# Reading an antibody interface on peptidyl-prolyl cis-trans isomerase C

A phenylalanine carried on a loop is the landmark of this site on peptidyl-prolyl cis-trans isomerase C, where it keeps company with histidines, leucines and a methionine. The binder is an antibody Fv with a heavy and a light chain.

Target sequence: MSTIAASHILVEQKFEAEDLLKKLGEGESFADLAKKFSKCPSGQNGGQLGEFGKGQMVLPFEQAAFGLDVDQVSEPVQTQFGYHLILRTK

Starting binder: VH: QITLKESGPTLVKPTQTLTLTCTFSGFSLGTSDVSVSWIRQPPGKALEWLASIYFSGNKANNPSLKSRLTVTKDTSKNQVVLTMTNMDPVDTATYYCARTPDKPFSYLVFGVWGQGTLVTVSS VL: DIQMTQSPSSLSTSVGDRVTITCRASQGISNYLAWYQQKPGKAPKLLIYAASSLQSGVASRFSGSGSGTDFTFTISSLQPEDVATYFCQQTDDTSSTFGQGTKLEIK

Predicted structure:
């Protein structure tokens, strides 16, 4: 499969991403946290990015996203845009 | 269909400030995770990246022009604006706005371009 | 800043010929390189992204390869409508940079 699907939350600081991971571990919805906290317009739709292949995202994001199992959430991933949490959905 | 259109003055005097507006149709800046950049091309010369405003709101300016450039996004008007101070005749170029493909976090790969607007800097 | 060096600066060849243009980055950029076609008076058109991925709607005679610092753009069989200037662009960091271009002409 040359494509995957994912959702993400972008925050400015690493500790914000770590706090969100704690909330996820406590059962809060990834989509709800994206709506509340993500810096990206996609947060309004629960952080959904749709399908993408390699070469379409910045390298750190791509490597993290393609390394996830379906339904897995990443550790905080630093990019030039801030810190991401990534949830692979397909 | 998606279009970008540059608008602003075509003639500017040395030392003046240039303000160019890029107006988007066919998609919304407020709900799209796309990044927008300004690129210029002096007559007969290579493309030069000027500045970007990312989907996140973060910005980057070409280091050689950093203090002269301001880029802003107005999602209510579906516009991105470039301001460039202290214009000089060497800044005469065609100015383009461009955006990344539909996928967010793509590098500054420009899948959609405006037609460009020639800005001449002359007394 | 990452500098992009294209070669050759110009090329004249015949319809049907294979065309090869190279681009070298001053430091490793993985596969984060794009190729554009620009015809006179027009904005650039994206052909290739991620070094080798063909943009939607672009003819299959165009291709790209390479990674790291050395990249190649190929037209498998030159057509009359391919007369243009071709540019590479690194897309790896915040300071996006373009090659100086290769002007392609038909003999």
């Amino acid at each position: 499969m040359s494509t995957i699907a994912a959702s993400h939350i972008l925050v400015e600081q690493k500790f914000e991403a770590e706090d969100l991971l704690k909330k996820l571990g406590e059962g809060e919805s990834f989509a709800d946290l994206a709506k509340k906290f993500s810096k990206c317009p996609s947060g309004q739709n629960g952080g959904q990015l749709g399908e993408f292949g390699k070469g379409q995202m910045v390298l750190p994001f791509e490597q993290a996203a393609f390394g996830l199992d379906v339904d897995q959430v990443s550790e905080p991933v630093q990019t030039q845009f801030g810190y991401h949490l990534i949830l692979r959905t397909k | 269909q998606i279009t970008l259109k540059e608008s602003g003055p075509t003639l500017v005097k040395p030392t003046q400030t240039l303000t160019l507006t890029c107006t988007f149709s066919g998609f919304s800046l407020g709900t799209s995770d796309v990044s927008v950049s300004w690129i210029r091309q002096p007559p007969g010369k290579a493309l030069e990246w000027l500045a970007s405003i990312y989907f996140s709101g973060n910005k980057a300016n070409n280091p050689s022009l950093k203090s002269r450039l301001t880029v802003t996004k107005d999602t209510s008007k579906n516009q991105v604006v470039l301001t460039m101070t202290n214009m000089d005749p060497v800044d005469t170029a065609t100015y383009y706005c461009a955006r990344t493909p539909d996928k967010p976090f793509s590098y500054l790969v420009f899948g959609v371009w405006g037609q460009g607007t020639l800005v001449t800097v002359s007394s | 800043d990452i500098q992009m060096t294209q070669s050759p600066s110009s090329l004249s060849t015949s319809v049907g010929d294979r065309v090869t243009i190279t681009c070298r980055a001053s430091q490793g950029i993985s596969n984060y390189l794009a190729w554009y076609q620009q015809k006179p008076g027009k904005a650039p058109k994206l052909l290739i992204y991620a070094a080798s991925s063909l943009q939607s709607g672009v003819a299959s005679r165009f291709s790209g390869s390479g990674s790291g610092t050395d990249f190649t753009f190929t037209i498998s069989s030159l057509q009359p409508e391919d007369v243009a200037t071709y540019f590479c662009q690194q897309t790896d960091d915040t300071s996006s940079t373009f090659g100086q271009g290769t002007k392609l002409e038909i003999k």

All structures and changes in binding here come from computation, not measurement. Residues are numbered sequentially along each chain, without an antibody numbering scheme. Each variant is built on the best design so far, called the baseline, and compared with it.

## Heavy Y107E and light Y32D

Tyrosines in CDR-H3 and CDR-L1 become acidic residues. The starting binder cannot be placed reliably on the target, so their contacts are unknown. What does this pair do to affinity?

Result: It lowers predicted affinity, and the starting design remains the baseline. The variant's placement is also uncertain, leaving no contacts to explain the loss.

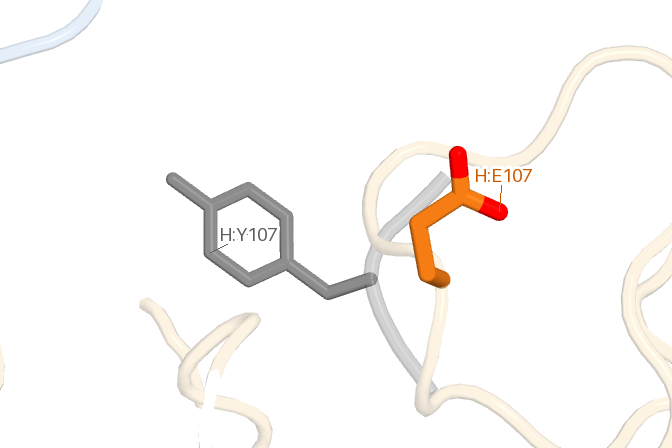
Heavy Y107E, with the old binder laid onto the new pose, has no target residue near enough to draw; close-ups show old side chains in gray, new ones in orange and target residues in blue. The close-ups each come from a single predicted structure, whose polar contacts are dashed; the discussion ignores those that don't recur across predictions.

## Heavy D33N and light A50V

Heavy D33 in CDR-H1 loses its charge, while light A50 in CDR-L2 grows into a branched side chain. Neither has known partners in the baseline. How would binding shift?

Result: It would likely weaken, so both substitutions are dropped. With no dependable pose, the cause stays open.

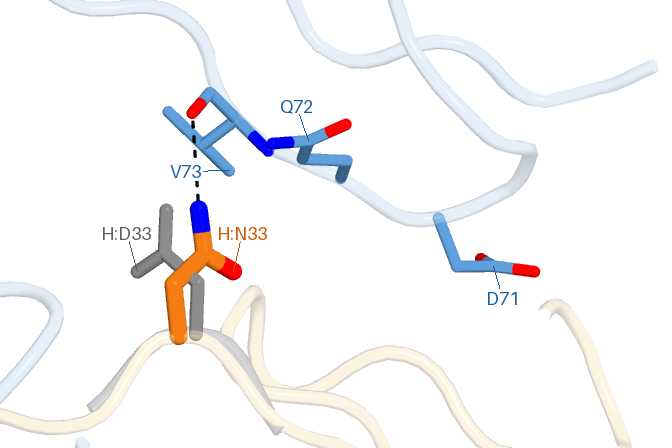
Heavy D33N appears near target D71, Q72 and V73, with the old binder laid onto the new pose.

## Heavy S106N

In CDR-H3, heavy S106, whose contacts are likewise unknown, trades its hydroxyl for a larger amide. How does this variant bind compared with the baseline?

Result: It is predicted to bind more weakly and is set aside. The modelled complex is too uncertain to show why.

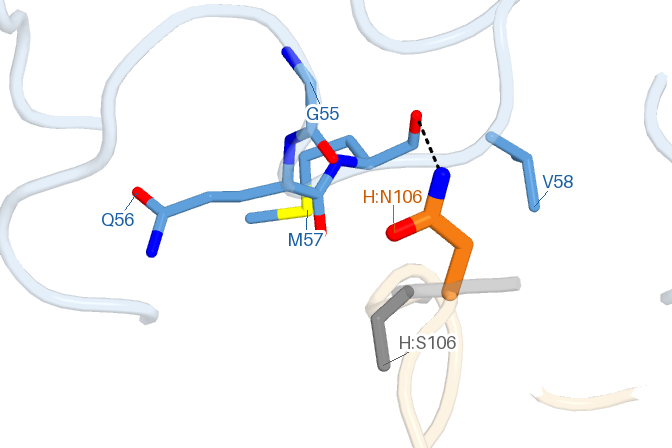
Heavy S106N is shown with target G55, Q56, M57 and V58.

## Heavy S56T

Heavy S56 in CDR-H2, also without a reliable placement, keeps its hydroxyl and adds a methyl group. Is this likely to strengthen binding?

Result: Yes, likely, and heavy S56T enters the baseline. The complex now has a readable pose, in which heavy T56 only grazes target L10 and K39. Such slight contact explains little, though the branched threonine may steady its loop.

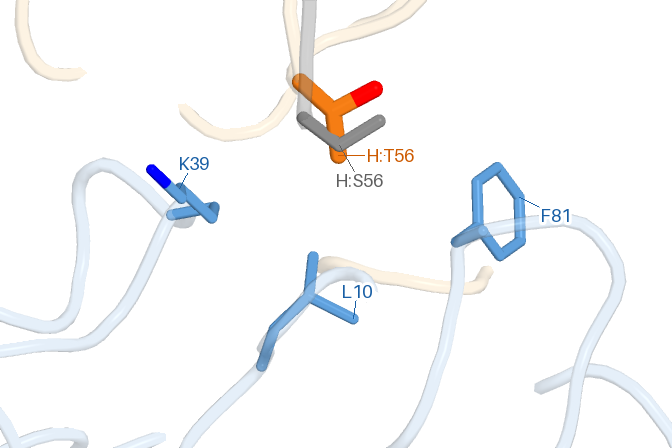
Heavy S56T is shown with target L10, K39 and F81.

## Light Y32L and light Y49L

Light Y32 brushes target V58, L59 and P60, while light Y49, in the framework, just reaches target G55. What follows for target engagement if both become leucine?

Result: Probably no change, and the baseline stays. Light L32 has no lasting contact, and light L49 still skims target G55. Elsewhere, heavy D33 gains contacts with target H8, C40 and S42, while heavy Y107 leaves target M57. Neither light-chain ring seems essential in this pose.

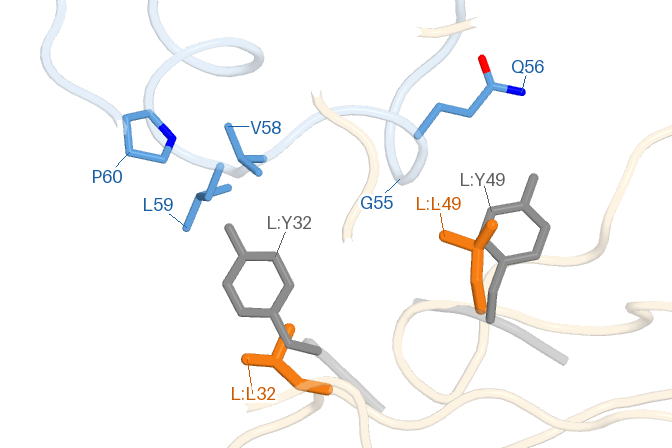
Light Y32L and Y49L are shown with target G55, Q56, V58, L59 and P60.

## Heavy F105L and heavy Y107P

In CDR-H3, heavy F105 sits among target H8, F61, F81 and H84 and forms a backbone-to-backbone hydrogen bond with target V58. Heavy Y107 rests on target M57. What do leucine and proline, respectively, do to affinity?

Result: They raise predicted affinity greatly, and both are kept. Heavy L105 retains the old partners and adds target M57, while heavy P107 lies against target Q56 and M57. The pose shifts, bringing heavy Y54 onto target Q80 and heavy F55 onto target L10 and P41, although heavy K103 loses its hydrogen bond to the target E51 backbone.

Leucine may fit this ring-lined pocket better, and proline may stiffen the loop, but their contributions cannot be separated.

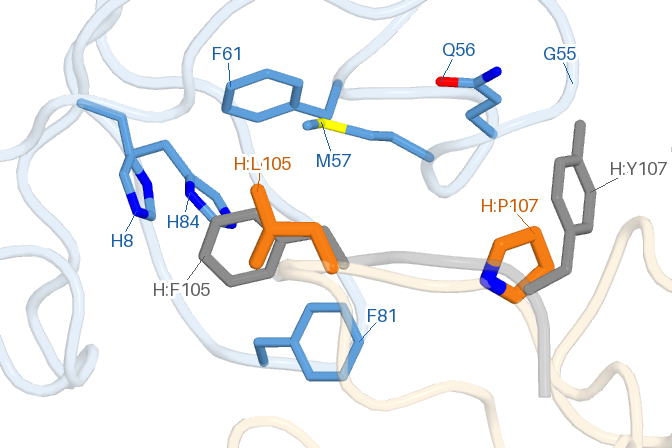
Heavy F105L and Y107P are shown with target H8, Q56, M57, F61, F81 and H84.

## Heavy L105F and light Y32T

Heavy L105, in that pocket, returns to phenylalanine, and light Y32 becomes threonine. The tyrosine now lies against target G55, V58 and L59, with hydrogen bonds to target E62 and the backbone of target M57 and L59. How would binding shift?

Result: It would likely weaken sharply, so neither is kept. Heavy F105 exchanges target F61 for C40, light T32 makes no stable contact, and heavy F55 leaves target L10. Either substitution could be responsible.

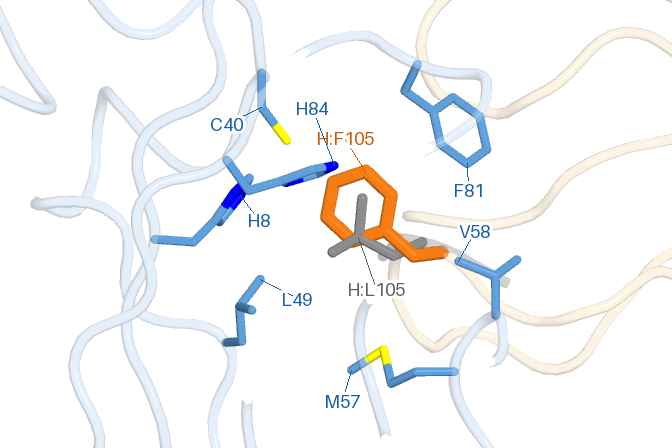
Heavy L105F is shown with target H8, C40, L49, M57, V58, F81 and H84.

## Heavy Y54E

Heavy Y54 in CDR-H2 leans on target Q80 and F81, the landmark phenylalanine. How does a glutamate variant compare with the baseline?

Result: It is predicted to bind far more weakly, and tyrosine stays. Heavy E54 keeps target F81 but loses Q80. Heavy N58, F55 and P104 also lose their contacts with target Q80, L10 and L49, respectively, though heavy D33 gains partners. A charged carboxylate is probably a poor replacement for a broad ring beside target F81.

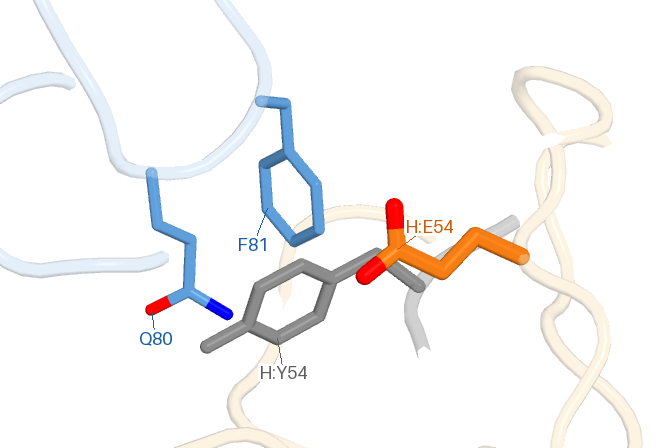
Heavy Y54E is shown with target Q80 and F81.

## Light Y32K

Light Y32 covers target G55, V58 and L59 and hydrogen-bonds to target E62 and nearby backbone. Is a flexible, positively charged lysine likely to strengthen binding?

Result: No, it probably weakens it greatly, and the baseline holds. Light K32 touches only target L59, with no hydrogen bonds and no salt bridge to target E62. An unpaired charge beside nonpolar residues may be costly.

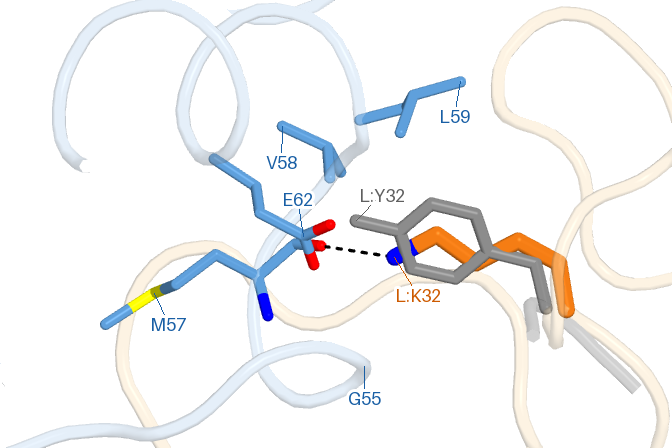
Light Y32K is shown with target G55, M57, V58, L59 and E62.

## Light Y32V

The same tyrosine, with its packing and hydrogen bonds between target G55 and E62, gives way to a small, nonpolar valine. What is the consequence for target engagement?

Result: Probably no change, so tyrosine remains. Light V32 contacts only target G55, but light S30 now meets target L59 and light D93 meets target P60, which may compensate. Since valine also gives up the hydrogen bonds, their loss alone is unlikely to explain the lysine result.

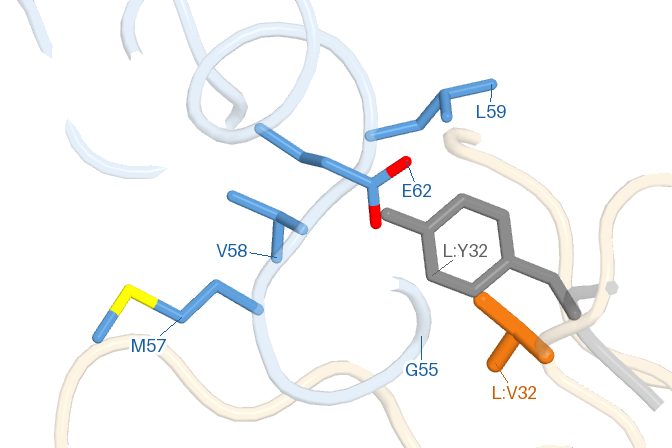
Light Y32V is shown with target G55, M57, V58, L59 and E62.

## Heavy S106L

Heavy S106, between heavy L105 and P107, makes only glancing contact with target Q56, V58 and F81. What does a bulkier leucine do to affinity?

Result: It lowers predicted affinity steeply and is discarded. Heavy L106 settles against target Q56, so the contacts do not explain the loss. This stretch of CDR-H3 may need a small residue to hold its shape.

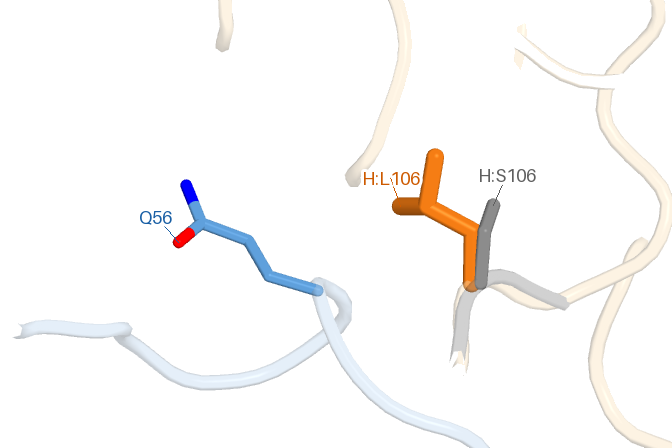
Heavy S106L is shown with target Q56.

## Heavy N58V and light Y32K

Heavy N58 in CDR-H2 hydrogen-bonds to the backbone of target Q80, while light Y32 spans the patch around target L59 and E62. How would binding shift with valine and lysine in their places?

Result: It would likely weaken a great deal, and the pair is dropped. Heavy V58, lacking an amide, loses its hold. Light K32 keeps only target L59, and light A50 leaves target G55. Lysine alone already brings a large predicted loss, so the cost of valine is unknown.

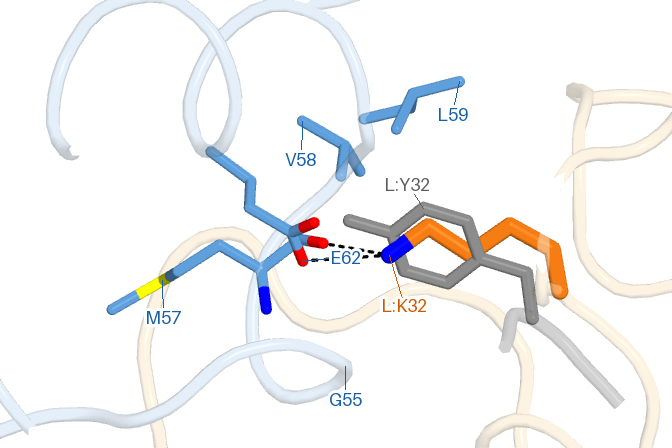
Light Y32K in this paired variant is shown with target G55, M57, V58, L59 and E62.

## Heavy T56V

Heavy T56 now rests on target F81. Valine has nearly the same shape, with a methyl in place of the hydroxyl. How does this variant bind relative to the baseline?

Result: It is predicted to bind about equally well, and threonine stays. Heavy V56 also rests on target F81, suggesting that the branched shape matters more than the hydroxyl.

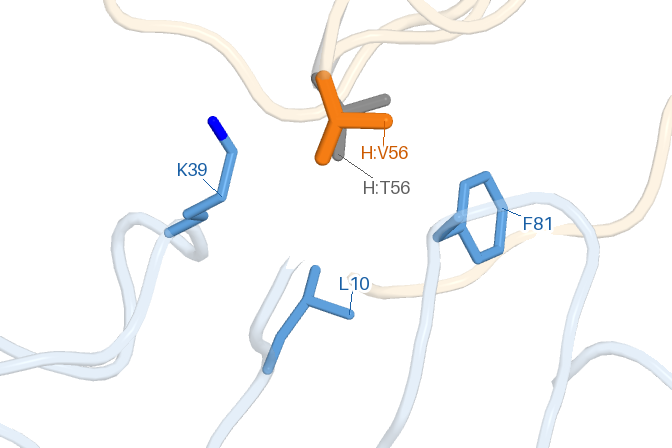
Heavy T56V is shown with target L10, K39 and F81.

## Heavy D33E

Heavy D33 lies against target P41. Glutamate keeps the charge and extends the side chain by a carbon. Is that likely to strengthen binding?

Result: No, it is probably neutral, and is not adopted. Heavy E33 meets the same proline, and its extra reach finds no new partner.

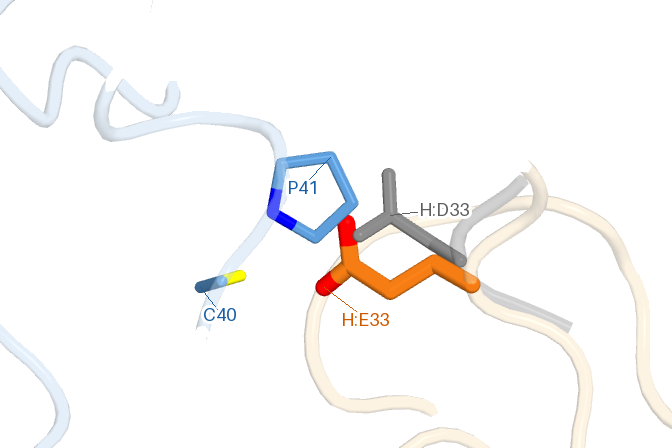
Heavy D33E is shown with target C40 and P41.

## Heavy S32R and heavy S106N

Heavy S32 in CDR-H1 skims target P41, and heavy S106 brushes target Q56, V58 and F81. What happens to engagement when they grow into arginine and asparagine?

Result: It probably becomes much weaker, so both serines stay. Heavy R32 still hardly reaches target P41. Heavy N106 contacts target Q56 and M57, with a backbone hydrogen bond to the former, and heavy D33 bonds to target S42. However, heavy F55 loses target L10 and P41, and heavy L105 loses target H84.

The new polar contacts may not repay the lost packing. The earlier loss with heavy S106N alone makes it a suspect, without clearing heavy S32R.

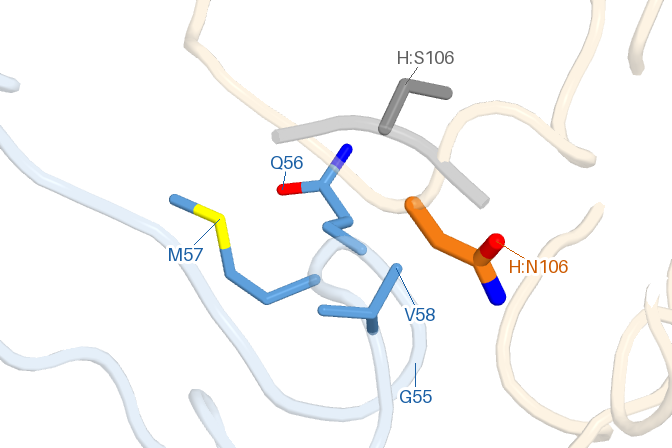
Heavy S106N in this paired variant is shown with target G55, Q56, M57 and V58.

## Light D92Y

Light D92 in CDR-L3 only grazes target L59. What does exchanging this acid for tyrosine do to affinity?

Result: It raises predicted affinity, and light D92Y joins the baseline. Light Y92 packs against target L59, whose nonpolar side chain probably suits a ring better than a carboxylate. Elsewhere, heavy P104 reaches target M57, light N31 hydrogen-bonds to the target K54 backbone, and light Y32 adds packing against target E62.

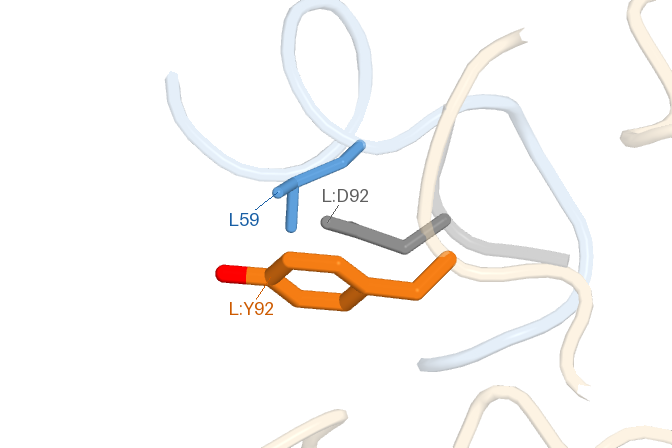
Light D92Y is shown with target L59.

## Heavy P107F and light Y32R

Heavy P107 sits on target M57. Light Y32 contacts target G55, L59 and E62, hydrogen-bonding to that glutamate and the target M57 backbone. How would binding shift with phenylalanine and arginine?

Result: It would likely weaken severely, and neither is retained. Light R32 keeps target L59 and the backbone bond and forms a salt bridge with target E62. Heavy F107 moves onto target V58, Q80 and F81, while heavy N58 and light N31 lose their hydrogen bonds. The missing proline, the added charge or both may outweigh the salt bridge.

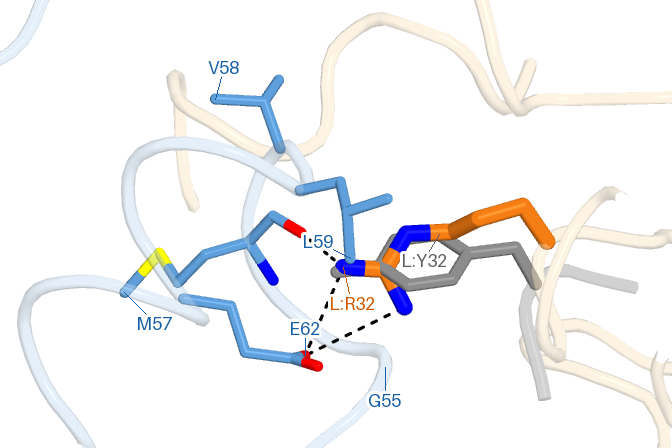
Light Y32R is shown with target G55, M57, V58, L59 and E62.

## Heavy T100S

Heavy T100, near the base of CDR-H3, has no sustained contact with the target. How does a serine variant, one methyl group smaller, compare with the baseline?

Result: It is predicted to bind more weakly, and threonine stays. Heavy S100 makes no lasting contact either, but heavy P104 loses target M57. The methyl may support the loop from within.

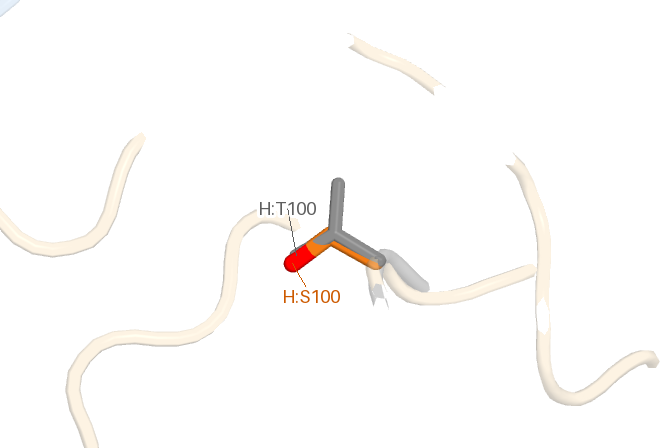
Heavy T100S is shown with no target residue close enough to draw.

## What this target wants from a binder

The best design carries heavy S56T, F105L and P107 in place of Y107, together with light D92Y. It is predicted to bind far better than the start, through a confidently modelled interface.

Final binder: VH: QITLKESGPTLVKPTQTLTLTCTFSGFSLGTSDVSVSWIRQPPGKALEWLASIYFTGNKANNPSLKSRLTVTKDTSKNQVVLTMTNMDPVDTATYYCARTPDKPLSPLVFGVWGQGTLVTVSS VL: DIQMTQSPSSLSTSVGDRVTITCRASQGISNYLAWYQQKPGKAPKLLIYAASSLQSGVASRFSGSGSGTDFTFTISSLQPEDVATYFCQQTYDTSSTFGQGTKLEIK

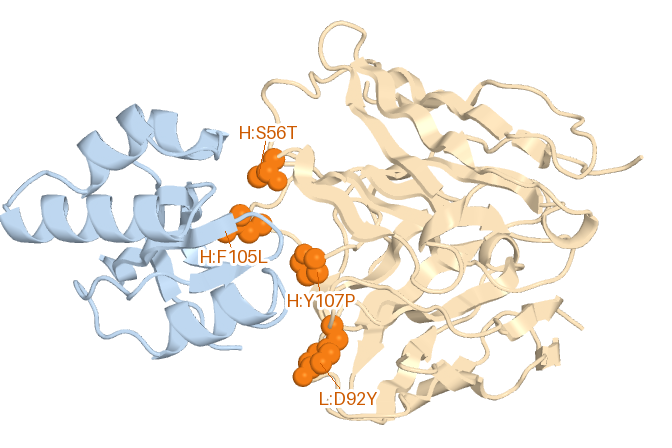
The whole final complex shows the target in pale blue and the binder in pale orange, with side chains that differ from the start as orange spheres.

The predictions favor a compact, nonpolar CDR-H3 tip. Heavy L105 fills the pocket of target H8, M57, F61, F81 and H84 and bonds through its backbone to target V58, while heavy P104 and P107 also meet target M57. Heavy S106 does best left small, and heavy T100 left branched.

Around target F81, they favor the ring of heavy Y54 and a small branched residue, threonine or valine, at heavy 56. Heavy F55 and the hydrogen bond from heavy N58 complete this patch, though neither is tested alone. Either acid serves at heavy 33, beside target P41. Near target L59, the preference is for tyrosine at light 92 and tyrosine or valine at light 32.

The predictions argue against glutamate at heavy 54, lysine at light 32 and bulk at heavy 106. Aromatic rings at heavy 105 and 107 also look unfavorable, although that evidence comes only from paired substitutions.